Interviewer: How does a binder grip a surface where exposed hydrophobic side chains sit among charged and polar ones? That is the problem posed by this site on the opioid growth factor receptor-related protein from Pseudanabaena.

The target sequence is: MNALLSFYRGESANPEGRKLEDIWIWQRDRLENVHNYIQWLFPLPEPSKFSANAPILDESVIAAFLADKELRKNLYRSFKLLLDFYGLQCVTSQELGVQITKAANFDSRRQYWLRPMNHNHLRITRILRSLSLLGLKAYAKAFLACLQELYRENPKAIDPKTMEFWTKAV

The starting minibinder, of 72 residues, is: MKINISEKKLNELVLEWSTDLLSFFYEAFDGNADDQDFEAFLRVIRYGIKRGYTLEEVKELFKAIIKLKKKK

Co-folded model of the target and the binder:
Amino acid sequence: MNALLSFYRGESANPEGRKLEDIWIWQRDRLENVHNYIQWLFPLPEPSKFSANAPILDESVIAAFLADKELRKNLYRSFKLLLDFYGLQCVTSQELGVQITKAANFDSRRQYWLRPMNHNHLRITRILRSLSLLGLKAYAKAFLACLQELYRENPKAIDPKTMEFWTKAV
Amino acid sequence: MKINISEKKLNELVLEWSTDLLSFFYEAFDGNADDQDFEAFLRVIRYGIKRGYTLEEVKELFKAIIKLKKKK
Repeated sequence: MNALLSFYRGESANPEGRKLEDIWIWQRDRLENVHNYIQWLFPLPEPSKFSANAPILDESVIAAFLADKELRKNLYRSFKLLLDFYGLQCVTSQELGVQITKAANFDSRRQYWLRPMNHNHLRITRILRSLSLLGLKAYAKAFLACLQELYRENPKAIDPKTMEFWTKAV
Repeated sequence: MKINISEKKLNELVLEWSTDLLSFFYEAFDGNADDQDFEAFLRVIRYGIKRGYTLEEVKELFKAIIKLKKKK
């Protein structure tokens, strides 16, 4: 059994002993300060130089996510967790489809990430790219649109180079 | 060895250098950078500034650290 699939089905813990459902109930402090969980929530095909134990997304896992809506529902739940951390929310309507908007907690949460030279900008690149690969590209596009609007509103908080890489991730 | 610099002044230097540092960072990882890679880079930036390094000296230090990580 592939370790990523077992983890994303909620059947096993990752190497740090964390189960998917346990991460979903973490609070803000833990989400910001713990390392090595984001790579399990939003896996990518490429290795990381400074996170050597990060799981590697392969074609069999991608195919499984594309074929299995329960895996995609779990990925969406992980995305919702990070949106809440950033003070954002997902809204779906028949007229407009999927949109990402500011949540009620945006003003309190923006201070942790909507500022320059912040590691959350790299996590966002990972989220955008992982969603795009694993069957939730509509959500990645909606998130990117929200980020583009936030960039326009807060041009000193997001470097143009960061915006370039977020755009390429979708 | 170390110079005396306030956290405020250190942060001002990081912001002054930010676009160049980010361009360098992303090029160093061929666009495949991760949050822990960036945290490592920030540690190198802070280390270099506290020792009076120039922007270019910080970049050279990080290149050397990346080469050591690739060997392992």

Designer: It has to cover the greasy groups while giving the polar ones partners. Every structure and effect on binding discussed here is computed, not measured. Each variant places replacements in the parent, the best binder so far.

Interviewer: Binder Q36, in helix 2, rests against target H35 and S51. After Q36->N, is binding up, down or flat?

Designer: Predicted flat, so the parent stays. The shorter amide hydrogen-bonds to the target's H35, N36 and S51 and touches its F50, but these contacts bring no clear advantage.

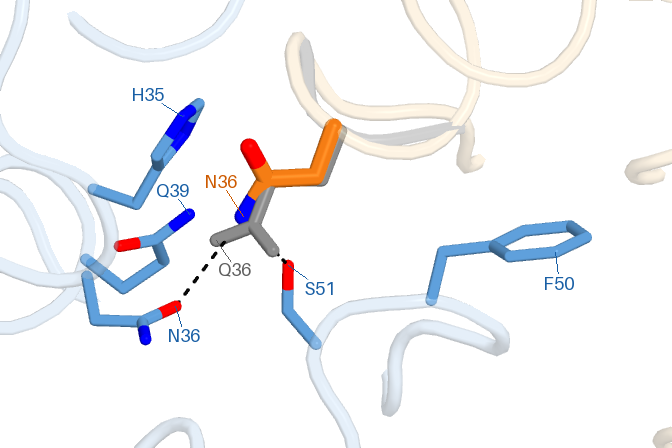
Q36->N beside target H35, N36, F50 and S51, with the old side chain gray, the new one orange and target residues blue. Dashes in these pictures mark polar contacts in a single prediction; some don't hold up in repeat predictions, and the text doesn't count them.

Interviewer: Loop residue D34 hydrogen-bonds to target Q39 and forms a salt bridge with target R126. Binder E39 bonds to target H119, and L42 grazes target M117. What is the verdict on D34->L + E39->H + L42->M?

Designer: Unfavourable; predicted binding falls. H39 keeps the hydrogen bond, M42 has no lasting contact, and L34 merely leans on target Q39. Losing the salt bridge may contribute, though no replacement is isolated.

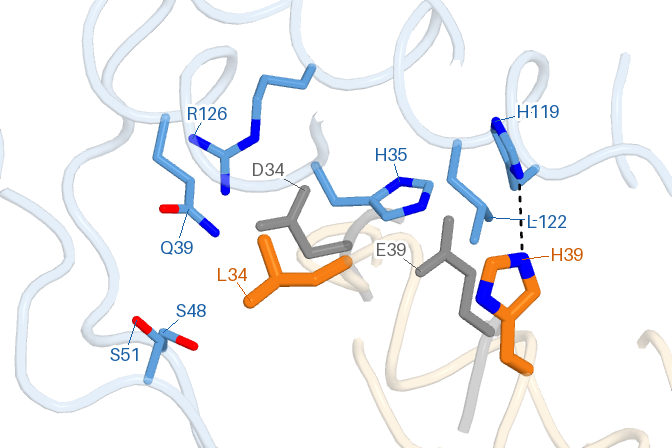
D34->L + E39->H near target Q39, H119 and R126.

Interviewer: The binder's loop residue A33 brushes target L122, while F38 in helix 2 nestles against target M117, N118, H119 and L122. Should A33->Y + F38->D be avoided or adopted?

Designer: Avoided; computed binding drops sharply, and the binder cannot be placed reliably. Burying a charge where a phenyl ring sat is plausibly costly, and tyrosine may crowd the loop.

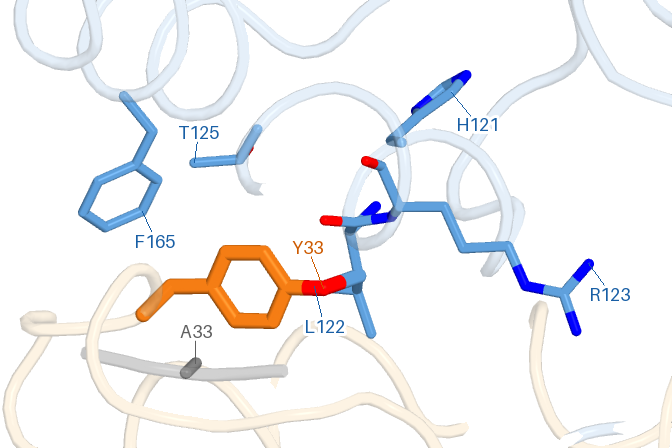
A33->Y near target L122, T125 and F165.

Interviewer: Binder D37, in helix 2, hydrogen-bonds to target S48 and the backbone of target F50. What does D37->S do to affinity?

Designer: It greatly reduces predicted affinity. Serine still touches F50, but both bonds go, as do binder D34's links to target Q39 and R126. The aspartate probably holds the neighbouring binder loop in position.

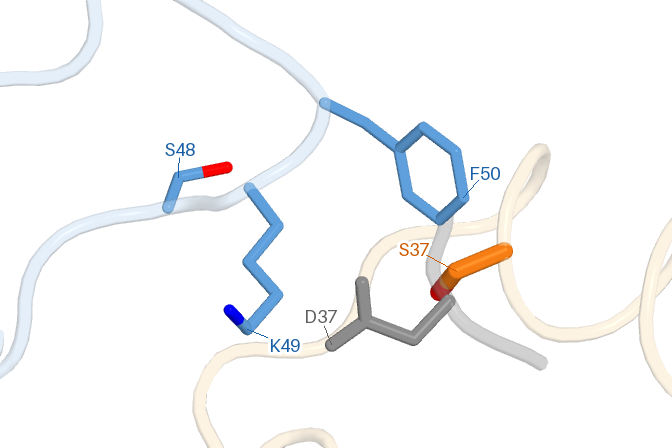
D37->S beside target S48, K49 and F50.

Interviewer: Binder Y26, in helix 1, lies against target L122, K161 and F165. Would binding be better or worse after Y26->F + Q36->R + E39->D, which also alters the partners of target H35, S51 and H119?

Designer: Far worse in the prediction, with no dependable geometry. Arginine may be too bulky, or aspartate too short to reach H119; the missing tyrosine hydroxyl cannot be judged separately.

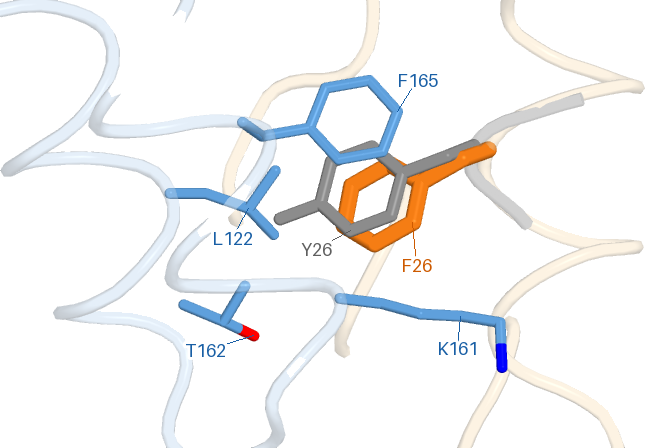
Y26->F among target L122, K161, T162 and F165.

Interviewer: Y26->L + A33->L changes two binder residues that border target L122. Up, down or flat?

Designer: Predicted binding is steeply down, and the docking is uncertain. Leucine may be a poor substitute for the broad ring at 26, or too large for position 33.

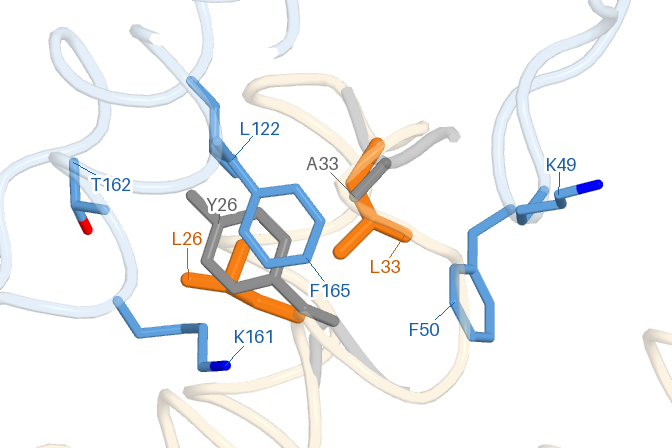
Y26->L + A33->L near target F50, L122 and F165.

Interviewer: In binder helix 1, T19 hydrogen-bonds to target D159 and A28 has no regular partner. What verdict goes to T19->K + A28->E + D34->F, which also replaces the acid facing target R126?

Designer: Strongly unfavourable for modelled binding. There is no trustworthy structure to inspect, but phenylalanine cannot reproduce D34's polar bonds, which is one possible cause.

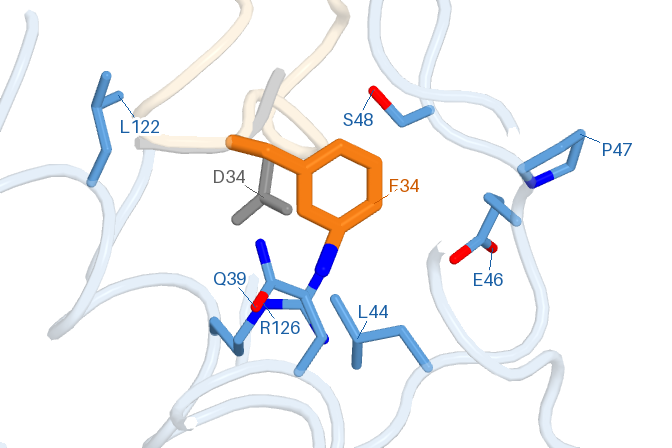
D34->F near target Q39, S48 and R126.

Interviewer: The binder's loop residue N32 touches target E46. Should Y26->R + N32->A + Q36->H, which also changes the contacts with target F165 and H35, be adopted or avoided?

Designer: Avoided, as binding is expected to fall a long way. No clear binding mode emerges. Arginine at 26 could be repelled by target K161, though the other replacements may share the blame.

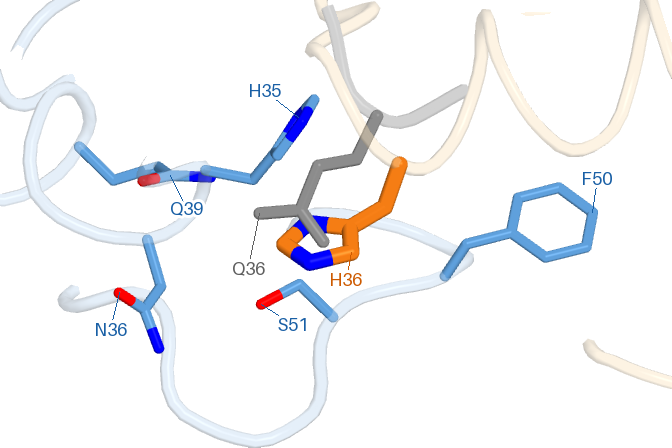
Q36->H beside target H35, F50 and S51.

Interviewer: Binder F29 in helix 1 contacts target K49 and F50, I66 in helix 3 meets that same lysine, and F38 covers the patch around target M117. What does F29->L + F38->V + I66->A do to affinity?

Designer: It cuts predicted affinity severely and leaves the placement unresolved. All three side chains shrink, which suggests that hydrophobic character without enough volume is insufficient.

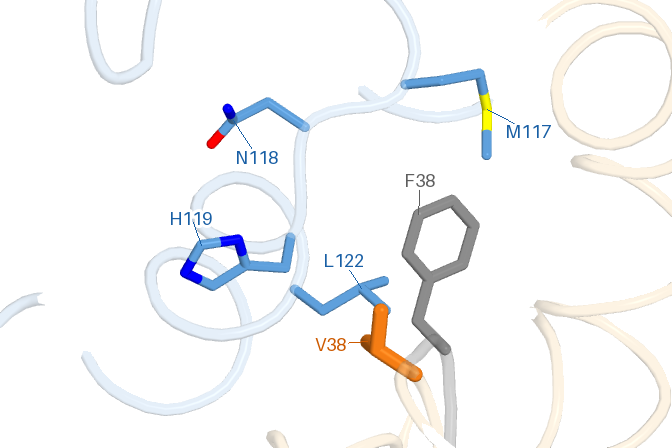
F38->V against target M117, N118, H119 and L122.

Interviewer: A28->E + F29->H + D34->N changes an unengaged alanine, the ring beside target K49 and F50, and the partner of target R126. Better or worse?

Designer: Neither; predicted binding is similar, and the parent is unchanged. N34 makes only glancing contacts, and H29 stays on F50. The backbone of E28 bonds to target K49, which also gains a salt bridge from binder D30. These gains may offset the lost bridge to R126.

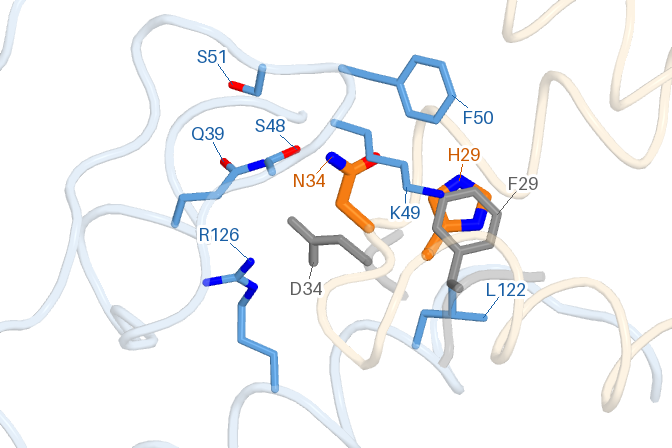
D34->N + F29->H near target Q39, K49, F50 and R126.

Interviewer: Binder N32 sits against target E46, and Q36 against target H35 and S51. After N32->K + Q36->N, up, down or flat?

Designer: Up in the prediction, and this becomes the parent. Binder N36 bonds to target S51 and the H35 backbone, while binder D34 gains bonds to target S48 and S51. K32 touches E46, a plausible charge match, although no salt bridge appears. Since Q36->N alone is neutral, the lysine seems to matter, by itself or in combination.

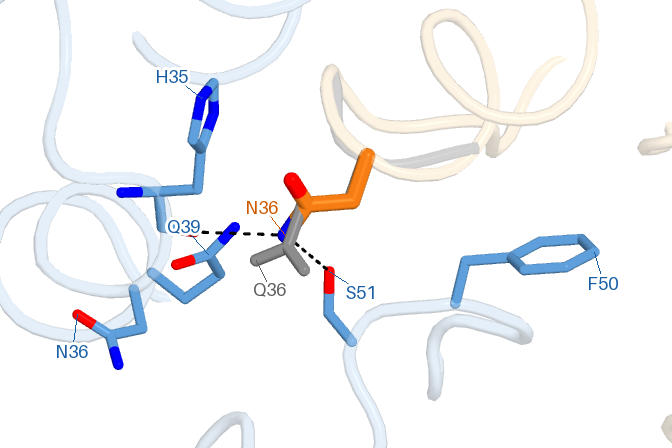
Q36->N among target H35, Q39, F50 and S51.

Interviewer: Binder L22, in helix 1, touches target M117 and D159, and binder N36 now has those bonds to H35 and S51. Your verdict on L22->E + N36->L?

Designer: Very unfavourable; computed binding plunges. L36 keeps contact but cannot make side-chain hydrogen bonds. E22 bonds to the backbone of target M117 yet brings its charge close to target D159, which loses its bond from binder T19. Repulsion and lost bonds could both contribute.

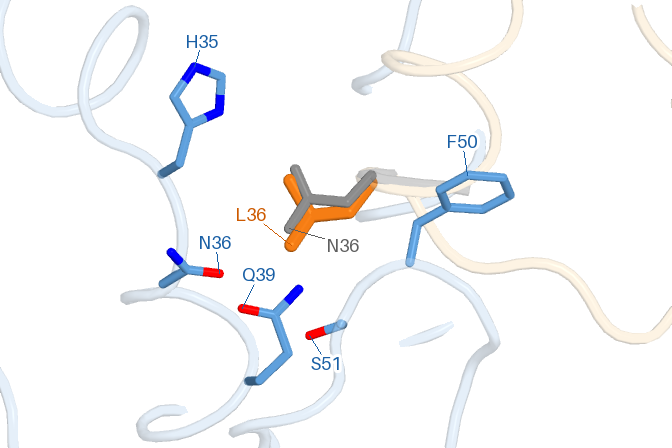
N36->L beside target H35, F50 and S51.

Interviewer: Binder L15 in helix 1 rests on target P116, and A40 in helix 2 on target F50. Should L15->I + A40->T be avoided or adopted?

Designer: Avoided; predicted binding is much weaker. Without a credible placement, contacts cannot explain it. Both new residues branch at the beta carbon, which may suit these helices poorly.

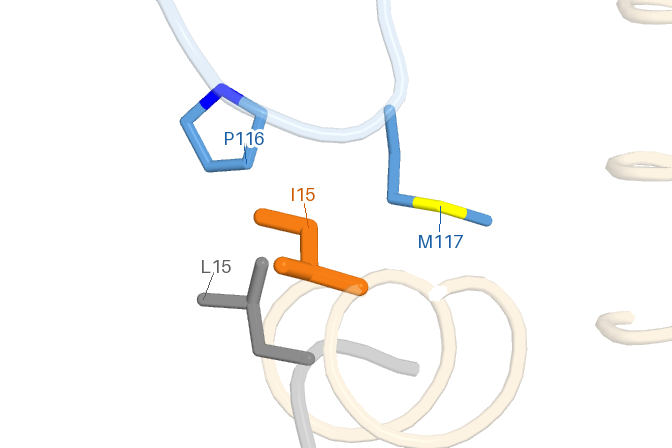
L15->I near target P116 and M117, with the variant laid onto the parent's pose.

Interviewer: Binder D35, at the start of helix 2, bonds to target Q39, touches target H119 and pairs with target R123. What does D35->E do to affinity?

Designer: It leaves predicted affinity about the same and is not kept. Glutamate retains the salt bridge and bonds to target H35 and H119, but the Q39 bond goes and binder E39 loses its bond to H119. It looks like an even trade.

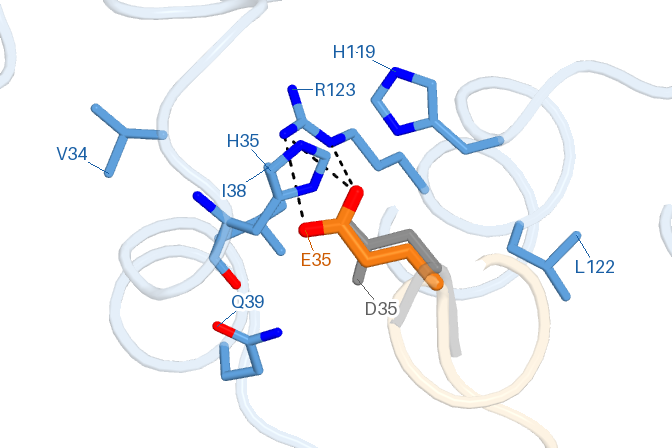
D35->E among target H35, Q39, H119 and R123.

Interviewer: In the parent, E39 of helix 2 still hydrogen-bonds to target H119. Better or worse after E39->L?

Designer: Better, as modelled, so it is carried forward. Leucine lies against both target H35 and H119. Covering these rings with a nonpolar side chain may be worth more than a hydrogen bond from an acid that must shed water.

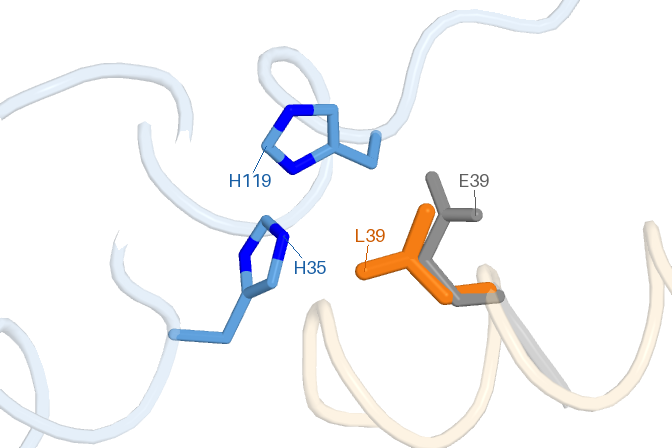
E39->L beside target H35 and H119.

Interviewer: Binder T19 bonds to target D159, D35 pairs with target R123, and K70 in helix 3 has no stable contact in this parent. After T19->S + D35->E + K70->E, up, down or flat?

Designer: Predicted binding is up, giving a new parent. E70 forms a salt bridge with target K49, E35 bonds to target H35 and H119 while keeping R123, and S19 only skims D159. The new charge pair is an appealing explanation, but E35 may also fit better beside L39, and the effects cannot be separated.

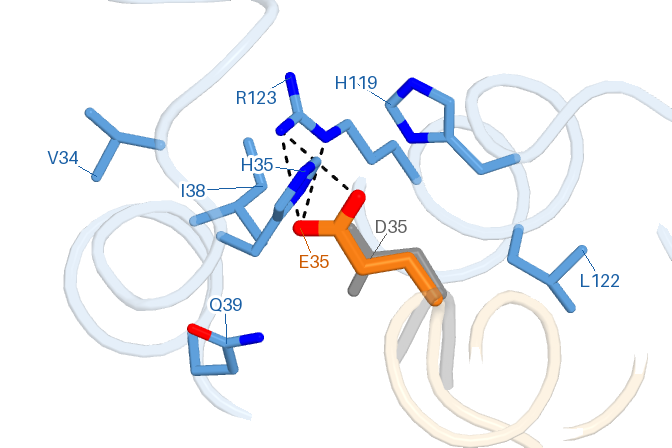
D35->E near target H35, H119 and R123.

Interviewer: Which design is best overall?

Designer: This one, carrying T19->S + N32->K + D35->E + Q36->N + E39->L + K70->E. It is predicted to bind far better than the start, with a confidently modelled interface.

Its sequence is: MKINISEKKLNELVLEWSSDLLSFFYEAFDGKADENDFLAFLRVIRYGIKRGYTLEEVKELFKAIIKLKEKK

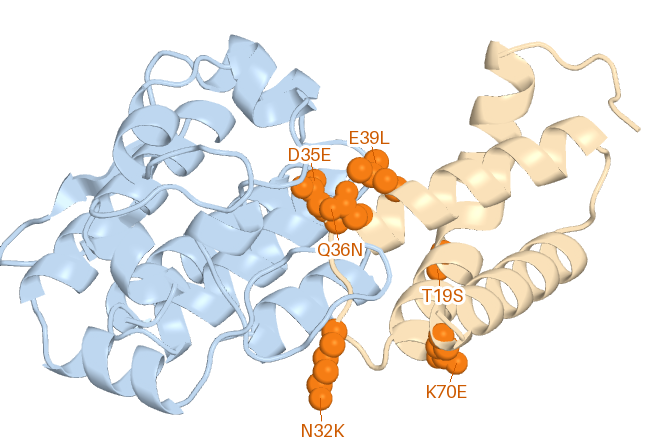
The whole final complex, with the target pale blue, the binder pale orange and side chains that differ from the start as orange spheres.

Interviewer: What does this target want from a binder?

Designer: The predictions favor large hydrophobic side chains over the target's M117, L122 and F165, supplied by binder L21, L22, F25, Y26 and F38, plus leucine at 39 against the two target histidines.

Beside these, they favor well-placed polar groups: aspartate at 37 for target S48 and the F50 backbone, and acids at 34, 35 and 70 facing target R126, R123 and K49. Asparagine at 36 does well together with lysine at 32. The evidence is cleanest for binder D37 and L39, each isolated by a single replacement, while position 34 tolerates asparagine in one combination.

They disfavor serine at 37. Less certainly, because these replacements come in groups, they argue against losing the rings at 26 and 38, adding bulk at 33, putting hydrophobic residues at 34 or 36, beta branching at 15 and 40, and placing an acid next to target D159.